Mutating a minibinder against a Pedobacter peptidase C51 domain

A tryptophan on a strand marks this site on the target, a peptidase C51 domain-containing protein from an unclassified Pedobacter. The binder has 91 residues. Every structure and outcome here is computed, and none is measured.

Target: MLRDQNDLKRSNIVQLAQRETGVREIGNTNRGKRVEEYLAYVSLTGGEPWCAAYISWIYGQGGYVKPRSAWSPDLLPASRLVKMPLSADVFGIYFPELKRIAHVGIVVSRDGDWILGSEGNTNVDGSREGNGVYLKRRHIRTIAKYADWVTNGKEVGQ

Starting binder: NDDDDPFSEEQMAKPEKFLKKHPDALDELREKDENSEEDGIEVSANFLLDIYKKGQFDKLRGQILALFQLMMSKSYAELMALFKEKVRKAQ

Structure prediction before any mutation:
């Protein structure tokens, strides 16, 4: 039995995210039954980019009030930033052409300089213009920011 | 099939040597880009030109290009055209 309740909470978030692996849009439309559930959680109807909505939905399924936003930068606020990831942490990818974080995912595990992440609106190549939920390896030096939403996270109905 | 896959296991391992040798490179690019009024493609092209001028580009060409291909959503071709022009003008 783990002594740290945060370890159990991180494991639960990771399990929820891994269960979504294989969800796909209808074509490249940002639509589909499950994708629209992610978007509805952040008050969108469909047809929008959904990587941040996916992460928000996972945390909501885990009983957390936050993060809950369709806007990727909102998932990586200064107050939540950490330098090195733990499982369940949110990670963000910076895109120079957009001058912001424009793609996010959940850390599943770390092996040396690589993380395994759960990402929505991506593909096997890791593009932000993908069609589904994938488990994807990324080098830690390609990640701009990590955020911890588990430690001192606000949970619904404790 | 993997015969001519540009993202074969060998290709997907490409950025690791560059990132190991220059672990802060992408943080530096991000900081420059965030603090610049120039668009991110211009900032990125200047960053590539700097690597080229330091003699680091040819040895790690494939790794650097693969990294920028992954970092650019729709503008990789535009970035490459701009970078090539900056190299030509710098000669």
């Amino acid at each position: 039995m783990l002594r740290d309740q945060n370890d159990l909470k991180r494991s639960n978030i990771v399990q929820l995210a891994q269960r979504e692996t294989g969800v796909r849009e209808i074509g490249n439309t940002n639509r589909g039954k499950r994708v629209e559930e992610y978007l509805a959680y952040v008050s969108l109807t469909g047809g929008e980019p959904w990587c941040a909505a996916y992460i928000s939905w996972i945390y909501g399924q885990g009983g957390y009030v936050k993060p809950r936003s369709a806007w990727s930068p909102d998932l990586l606020p200064a107050s939540r930033l950490v330098k090195m990831p733990l499982s369940a942490d949110v990670f963000g990818i910076y895109f120079p052409e957009l001058k912001r974080i424009a793609h996010v995912g959940i850390v599943v595990s770390r092996d040396g300089d690589w993380i395994l992440g759960s990402e929505g609106n991506t593909n096997v190549d890791g593009s932000r213009e993908g069609n589904g939920v994938y488990l994807k390896r990324r080098h830690i030096r390609t990640i701009a920011k990590y955020a911890d939403w588990v430690t001192n996270g606000k949970e619904v109905g404790q | 099939n993997d015969d001519d896959d540009p993202f074969s296991e060998e290709q997907m391992a490409k950025p690791e040597k560059f990132l190991k040798k220059h672990p802060d490179a992408l943080d530096e690019l991000r900081e420059k880009d965030e603090n610049s009024e120039e668009d991110g493609i211009e900032v990125s092209a200047n960053f590539l030109l700097d690597i080229y001028k330091k003699g680091q580009f040819d040895k790690l060409r494939g790794q650097i290009l693969a990294l920028f291909q992954l970092m650019m959503s729709k503008s990789y071709a535009e970035l490459m055209a701009l970078f090539k022009e900056k190299v030509r003008k710098a000669q």

Mutations always refer to the binder, and each variant is built from and compared with the best design so far.

1. P23 hydrogen-bonds to target R141 through a backbone contact, L26 rests on target T142, and L67 grazes it. What do P23A, L26Y and L67V do to complex formation? Result: It is predicted to be strongly disfavoured. No reliable complex emerges. Losing proline's rigidity or crowding T142 with tyrosine could be responsible.

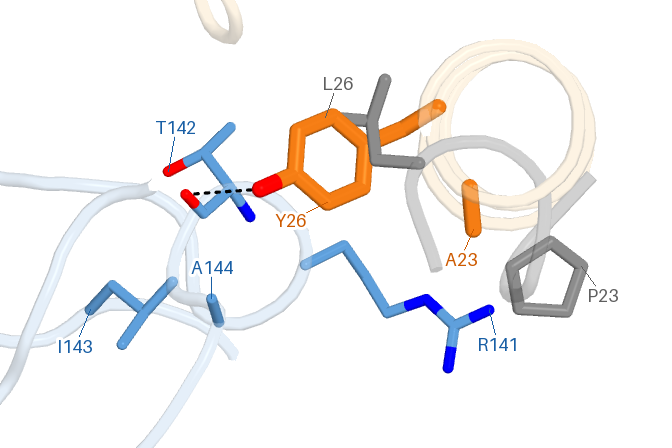
L26Y and P23A near target R141 and T142, with old side chains gray, new ones orange and target residues blue. Each close-up shows one of several predicted models, with close polar atoms joined by dashes; some don't hold up in repeat predictions, and the text doesn't count them.

2. Loop residue H22 and F68 in helix 4 make no lasting target contact. How would H22Y and F68K change engagement? Result: Predicted engagement strengthens greatly, and both are kept. Neither new residue holds the target, but the binder shifts: M71 moves from target P96 to E97, and M72 gains target F95 and a backbone hydrogen bond to E97. The effect appears indirect.

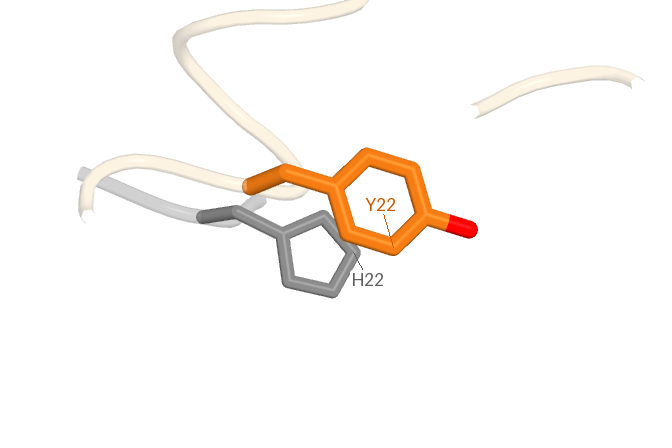
H22Y, with no target residue close enough to draw.

3. L19 in helix 1 lies against target H139 and R141, while F7 has no steady contact. Are F7M and L19R beneficial, detrimental or neutral? Result: Highly detrimental, by prediction. The binder finds no dependable placement, perhaps because arginine brings positive charge toward R141.

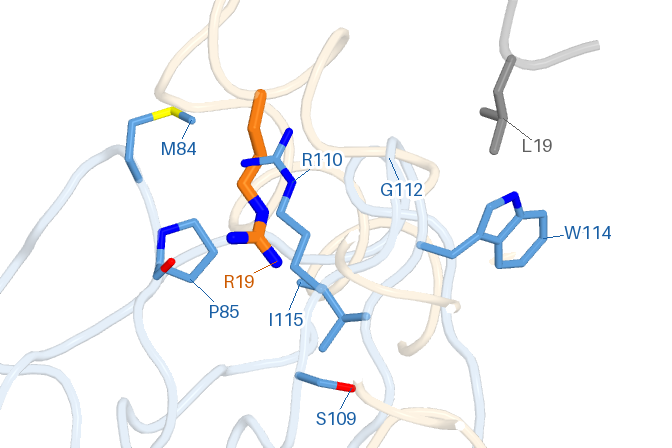
L19R laid onto the earlier pose, with target W114, R110 and neighbours.

4. L19 still meets target H139 and R141, G40 skims target P96, E97 and K99, and D4 has no stable partner. Are D4N, L19V and G40N positive, negative or null for affinity? Result: Very negative, most likely, as no credible complex is predicted. Valine may fall short of leucine's reach, or asparagine may not fit glycine's space.

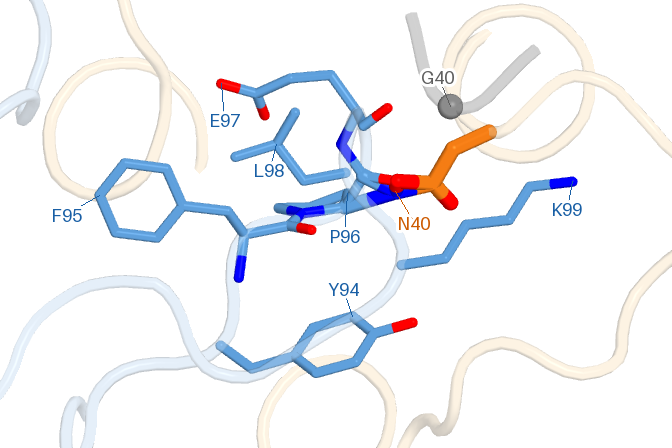
G40N beside target P96, E97 and K99.

5. Alongside L19 on target H139 and R141, L67 brushes target P96 and P6 holds nothing. How does complex formation respond to P6A, L19E and L67M? Result: It is predicted to be heavily disfavoured. The binder shifts, E19 only grazes H139, and M67 loses touch. Glutamate forms no salt bridge with R141, suggesting that leucine's shape and nonpolar surface matter more than charge.

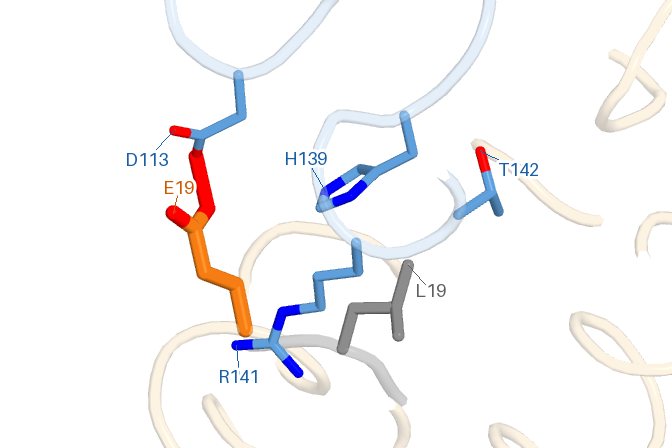
L19E near target H139 and R141.

6. E16 in helix 1 leans on target W114, and Q63 in helix 4 has no regular contact. What do E16P and Q63M do to engagement? Result: It strengthens in the model, and both carry forward. Neither new residue contacts the target steadily, though Q69 gains a backbone hydrogen bond to target S127. The mutated positions' contacts do not explain the gain.

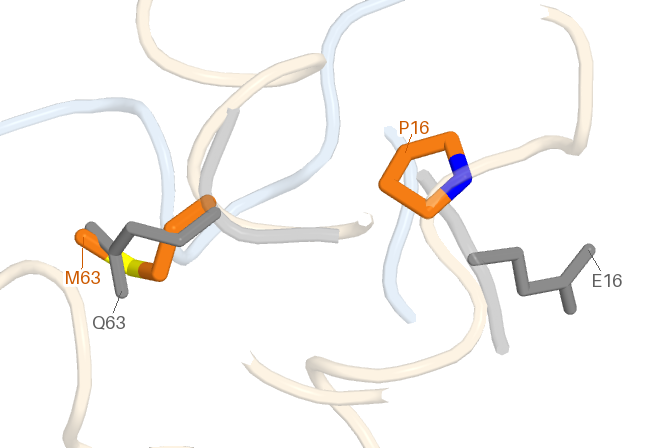
E16P and Q63M, with the old binder laid onto the new pose and no target residue close enough to draw.

7. M12, P15 and P16, all in helix 1, lack steady target contacts. Which label suits M12Q, P15L and P16E: beneficial, detrimental or neutral? Result: Beneficial, as computed, and all are kept. Q12 and the restored E16 flank target W114, with E16 hydrogen-bonding to it and Q12 to the backbone of target R137. F7 now meets target K136 and R138. Removing two prolines may steady the helix, but no single mutation can be credited.

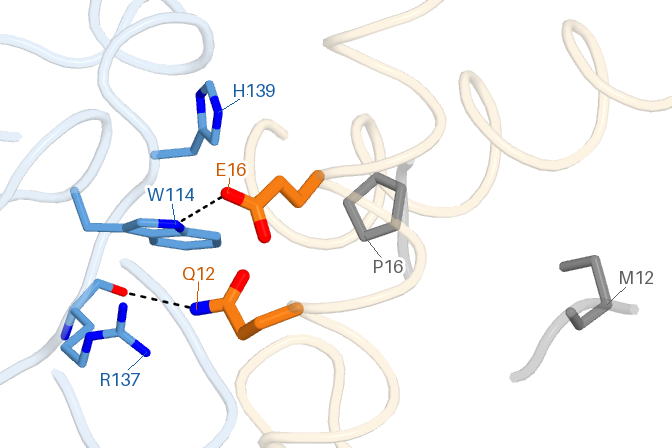
P16E and M12Q near target W114, R137 and H139, with the old binder laid onto the new pose.

8. In the binder's loops, D5 grazes target V124 and M71 rests on target E97. Do D5N and M71D rate positive, negative or null for affinity? Result: Sharply negative, the prediction says. N5 reaches target D125, but D71 and neighbouring M72 let go of E97, and P23 loses its hydrogen bond to target R141. A short acid probably replaces methionine poorly beside a glutamate.

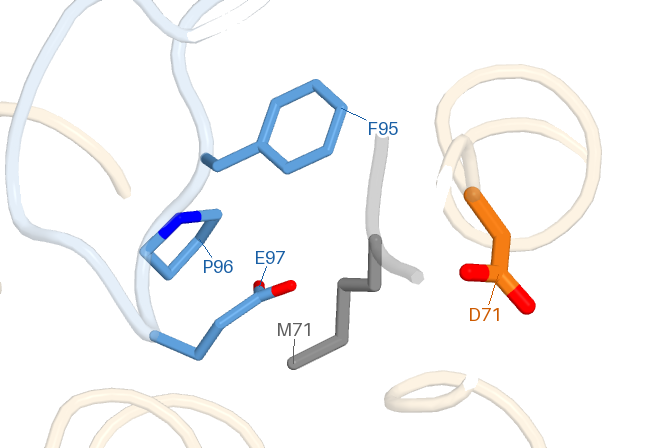
M71D near target F95, P96 and E97.

9. D5 brushes target V124, and L70 in helix 4 lightly touches target I93 to E97 and T142. How do D5Q and L70N affect complex formation? Result: It is predicted to be about unchanged, and neither is adopted. N70 sits against I93 and hydrogen-bonds to the T142 backbone, while F7 loses target K136 and R138. Gains and losses may cancel.

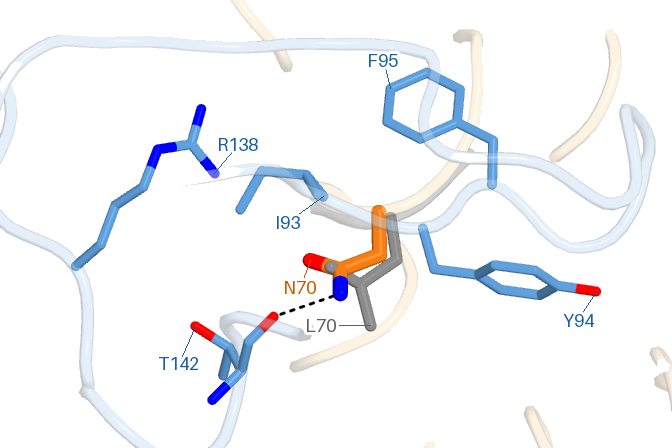
L70N near target I93, Y94 and T142.

10. F7 lies against target K136 and R138, P23 holds target R141, and D39 skims target K99. How would F7H, P23T and D39E alter engagement? Result: Modelled engagement weakens greatly. H7 merely grazes target R137, T23 touches R141 without the hydrogen bond, and E16 loses its hydrogen bond to target W114. Phenylalanine may better suit the hydrocarbon stems of basic residues, and proline may hold the loop in position.

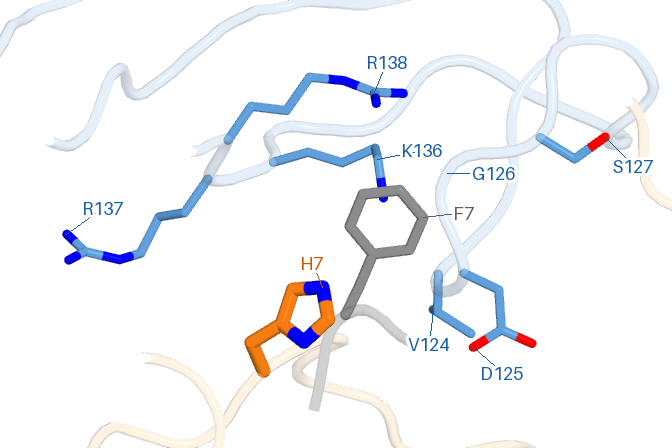
F7H near target K136, R137 and R138.

11. D33 in helix 2 hydrogen-bonds to target Y94, touches P96 and forms a salt bridge with K99, while M71 meets target E97. Are D33K and M71E beneficial, detrimental or neutral? Result: Predicted to be severely detrimental. No trustworthy arrangement appears. Each mutation would put like charges together, a plausible cause.

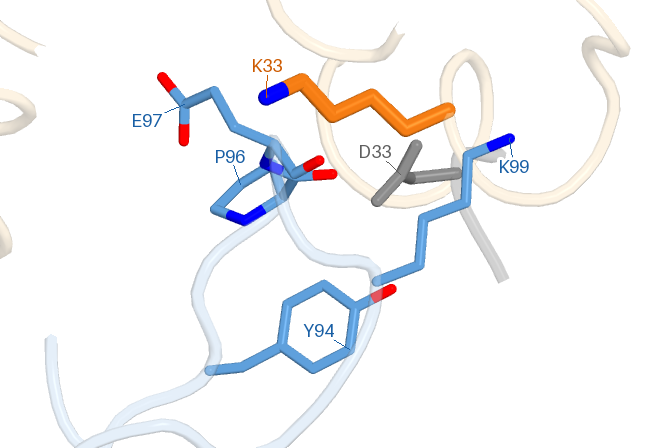
D33K near target Y94, P96 and K99.

12. L19 contacts target H139 and R141, V43 brushes target K99, and M71 contacts target E97. For affinity, are L19Q, V43D and M71T positive, negative or null? Result: Strongly negative, as modelled. Q19 and T71 keep their partners, but D43 forms a salt bridge with K99 as D33 loses its own. The acids may compete, and polar replacements may make poorer contacts than leucine and methionine.

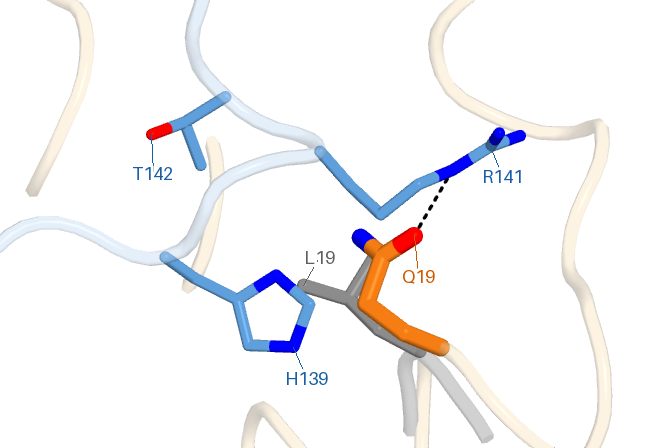
L19Q near target H139 and R141.

13. R30 in helix 2 lies along target Y94 and A144, and S73 in helix 5 hydrogen-bonds to target E129. What happens to complex formation with R30Q and S73D? Result: It is predicted to be greatly disfavoured. Q30 keeps only Y94, and D73 brings negative charge close to E129. Repulsion in place of hydrogen bonding is a likely contributor.

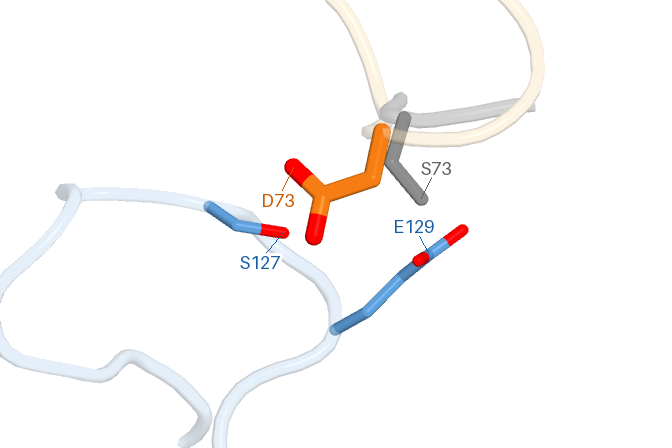
S73D near target S127 and E129.

14. L29 in helix 2 skims target P96, and V43 in helix 3 skims target K99. How would L29P and V43I change engagement? Result: Computed engagement weakens markedly. I43 still grazes K99, but P29 loses contact and D33 no longer nestles against target Y94 and P96. Proline probably distorts the helix that presents D33.

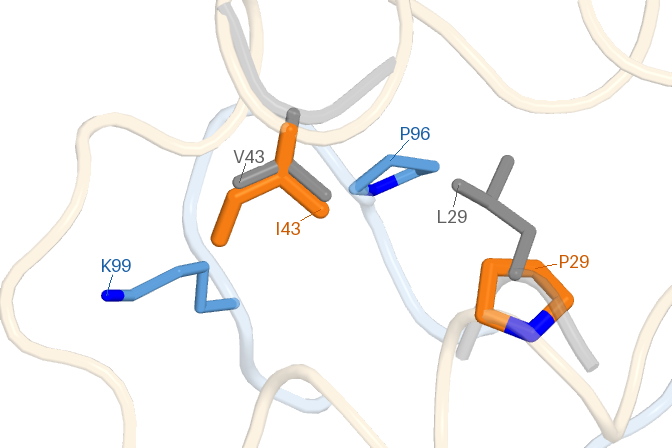
V43I and L29P near target P96 and K99.

15. Q69 makes a backbone hydrogen bond to target S127, and loop residue M72 sits among target F95, E97, L98, R128 and E129. Are Q69Y and M72S beneficial, detrimental or neutral? Result: Detrimental, by prediction. Y69 only brushes target G126, and S72 only E97 and D125. Serine seems too small to fill methionine's place.

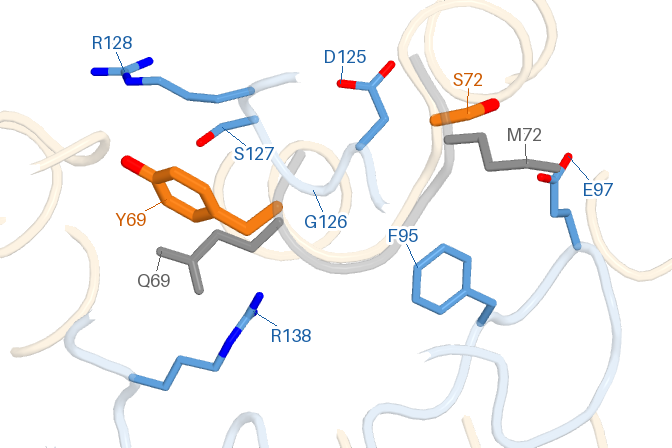
M72S and Q69Y near target F95, E97, S127 and R128.

The best design overall is variant 7, predicted to bind far better than the start, with a confidently modelled interface. It carries M12Q, P15L, H22Y, Q63M and F68K.

Final binder: NDDDDPFSEEQQAKLEKFLKKYPDALDELREKDENSEEDGIEVSANFLLDIYKKGQFDKLRGMILALKQLMMSKSYAELMALFKEKVRKAQ

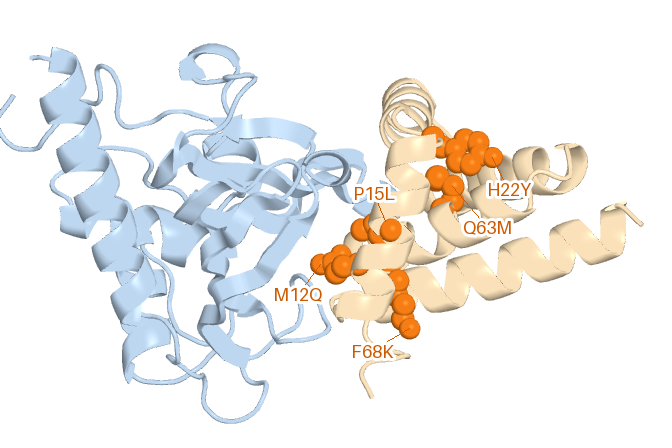
The final complex, with the target pale blue, the binder pale orange and side chains that differ from the start as orange spheres.

What does this target want? Since mutations came in groups, each preference is an inference. The predictions favour nonpolar binder residues at F7 against target K136 and R138, L19 and P23 against H139 and R141, and L26 against T142. They favour methionines at binder positions 71 and 72 around target E97. Polar binder residues supply the rest: Q12 and E16 at target W114, long R30 at Y94, acidic D33 at Y94 and K99, and small, neutral S73 at E129.

The predictions argue against acids facing target E97 or E129, a positive charge or competing acid beside K99, proline within the binder's helix 2, and shorter or polar substitutes for its L19 and M72.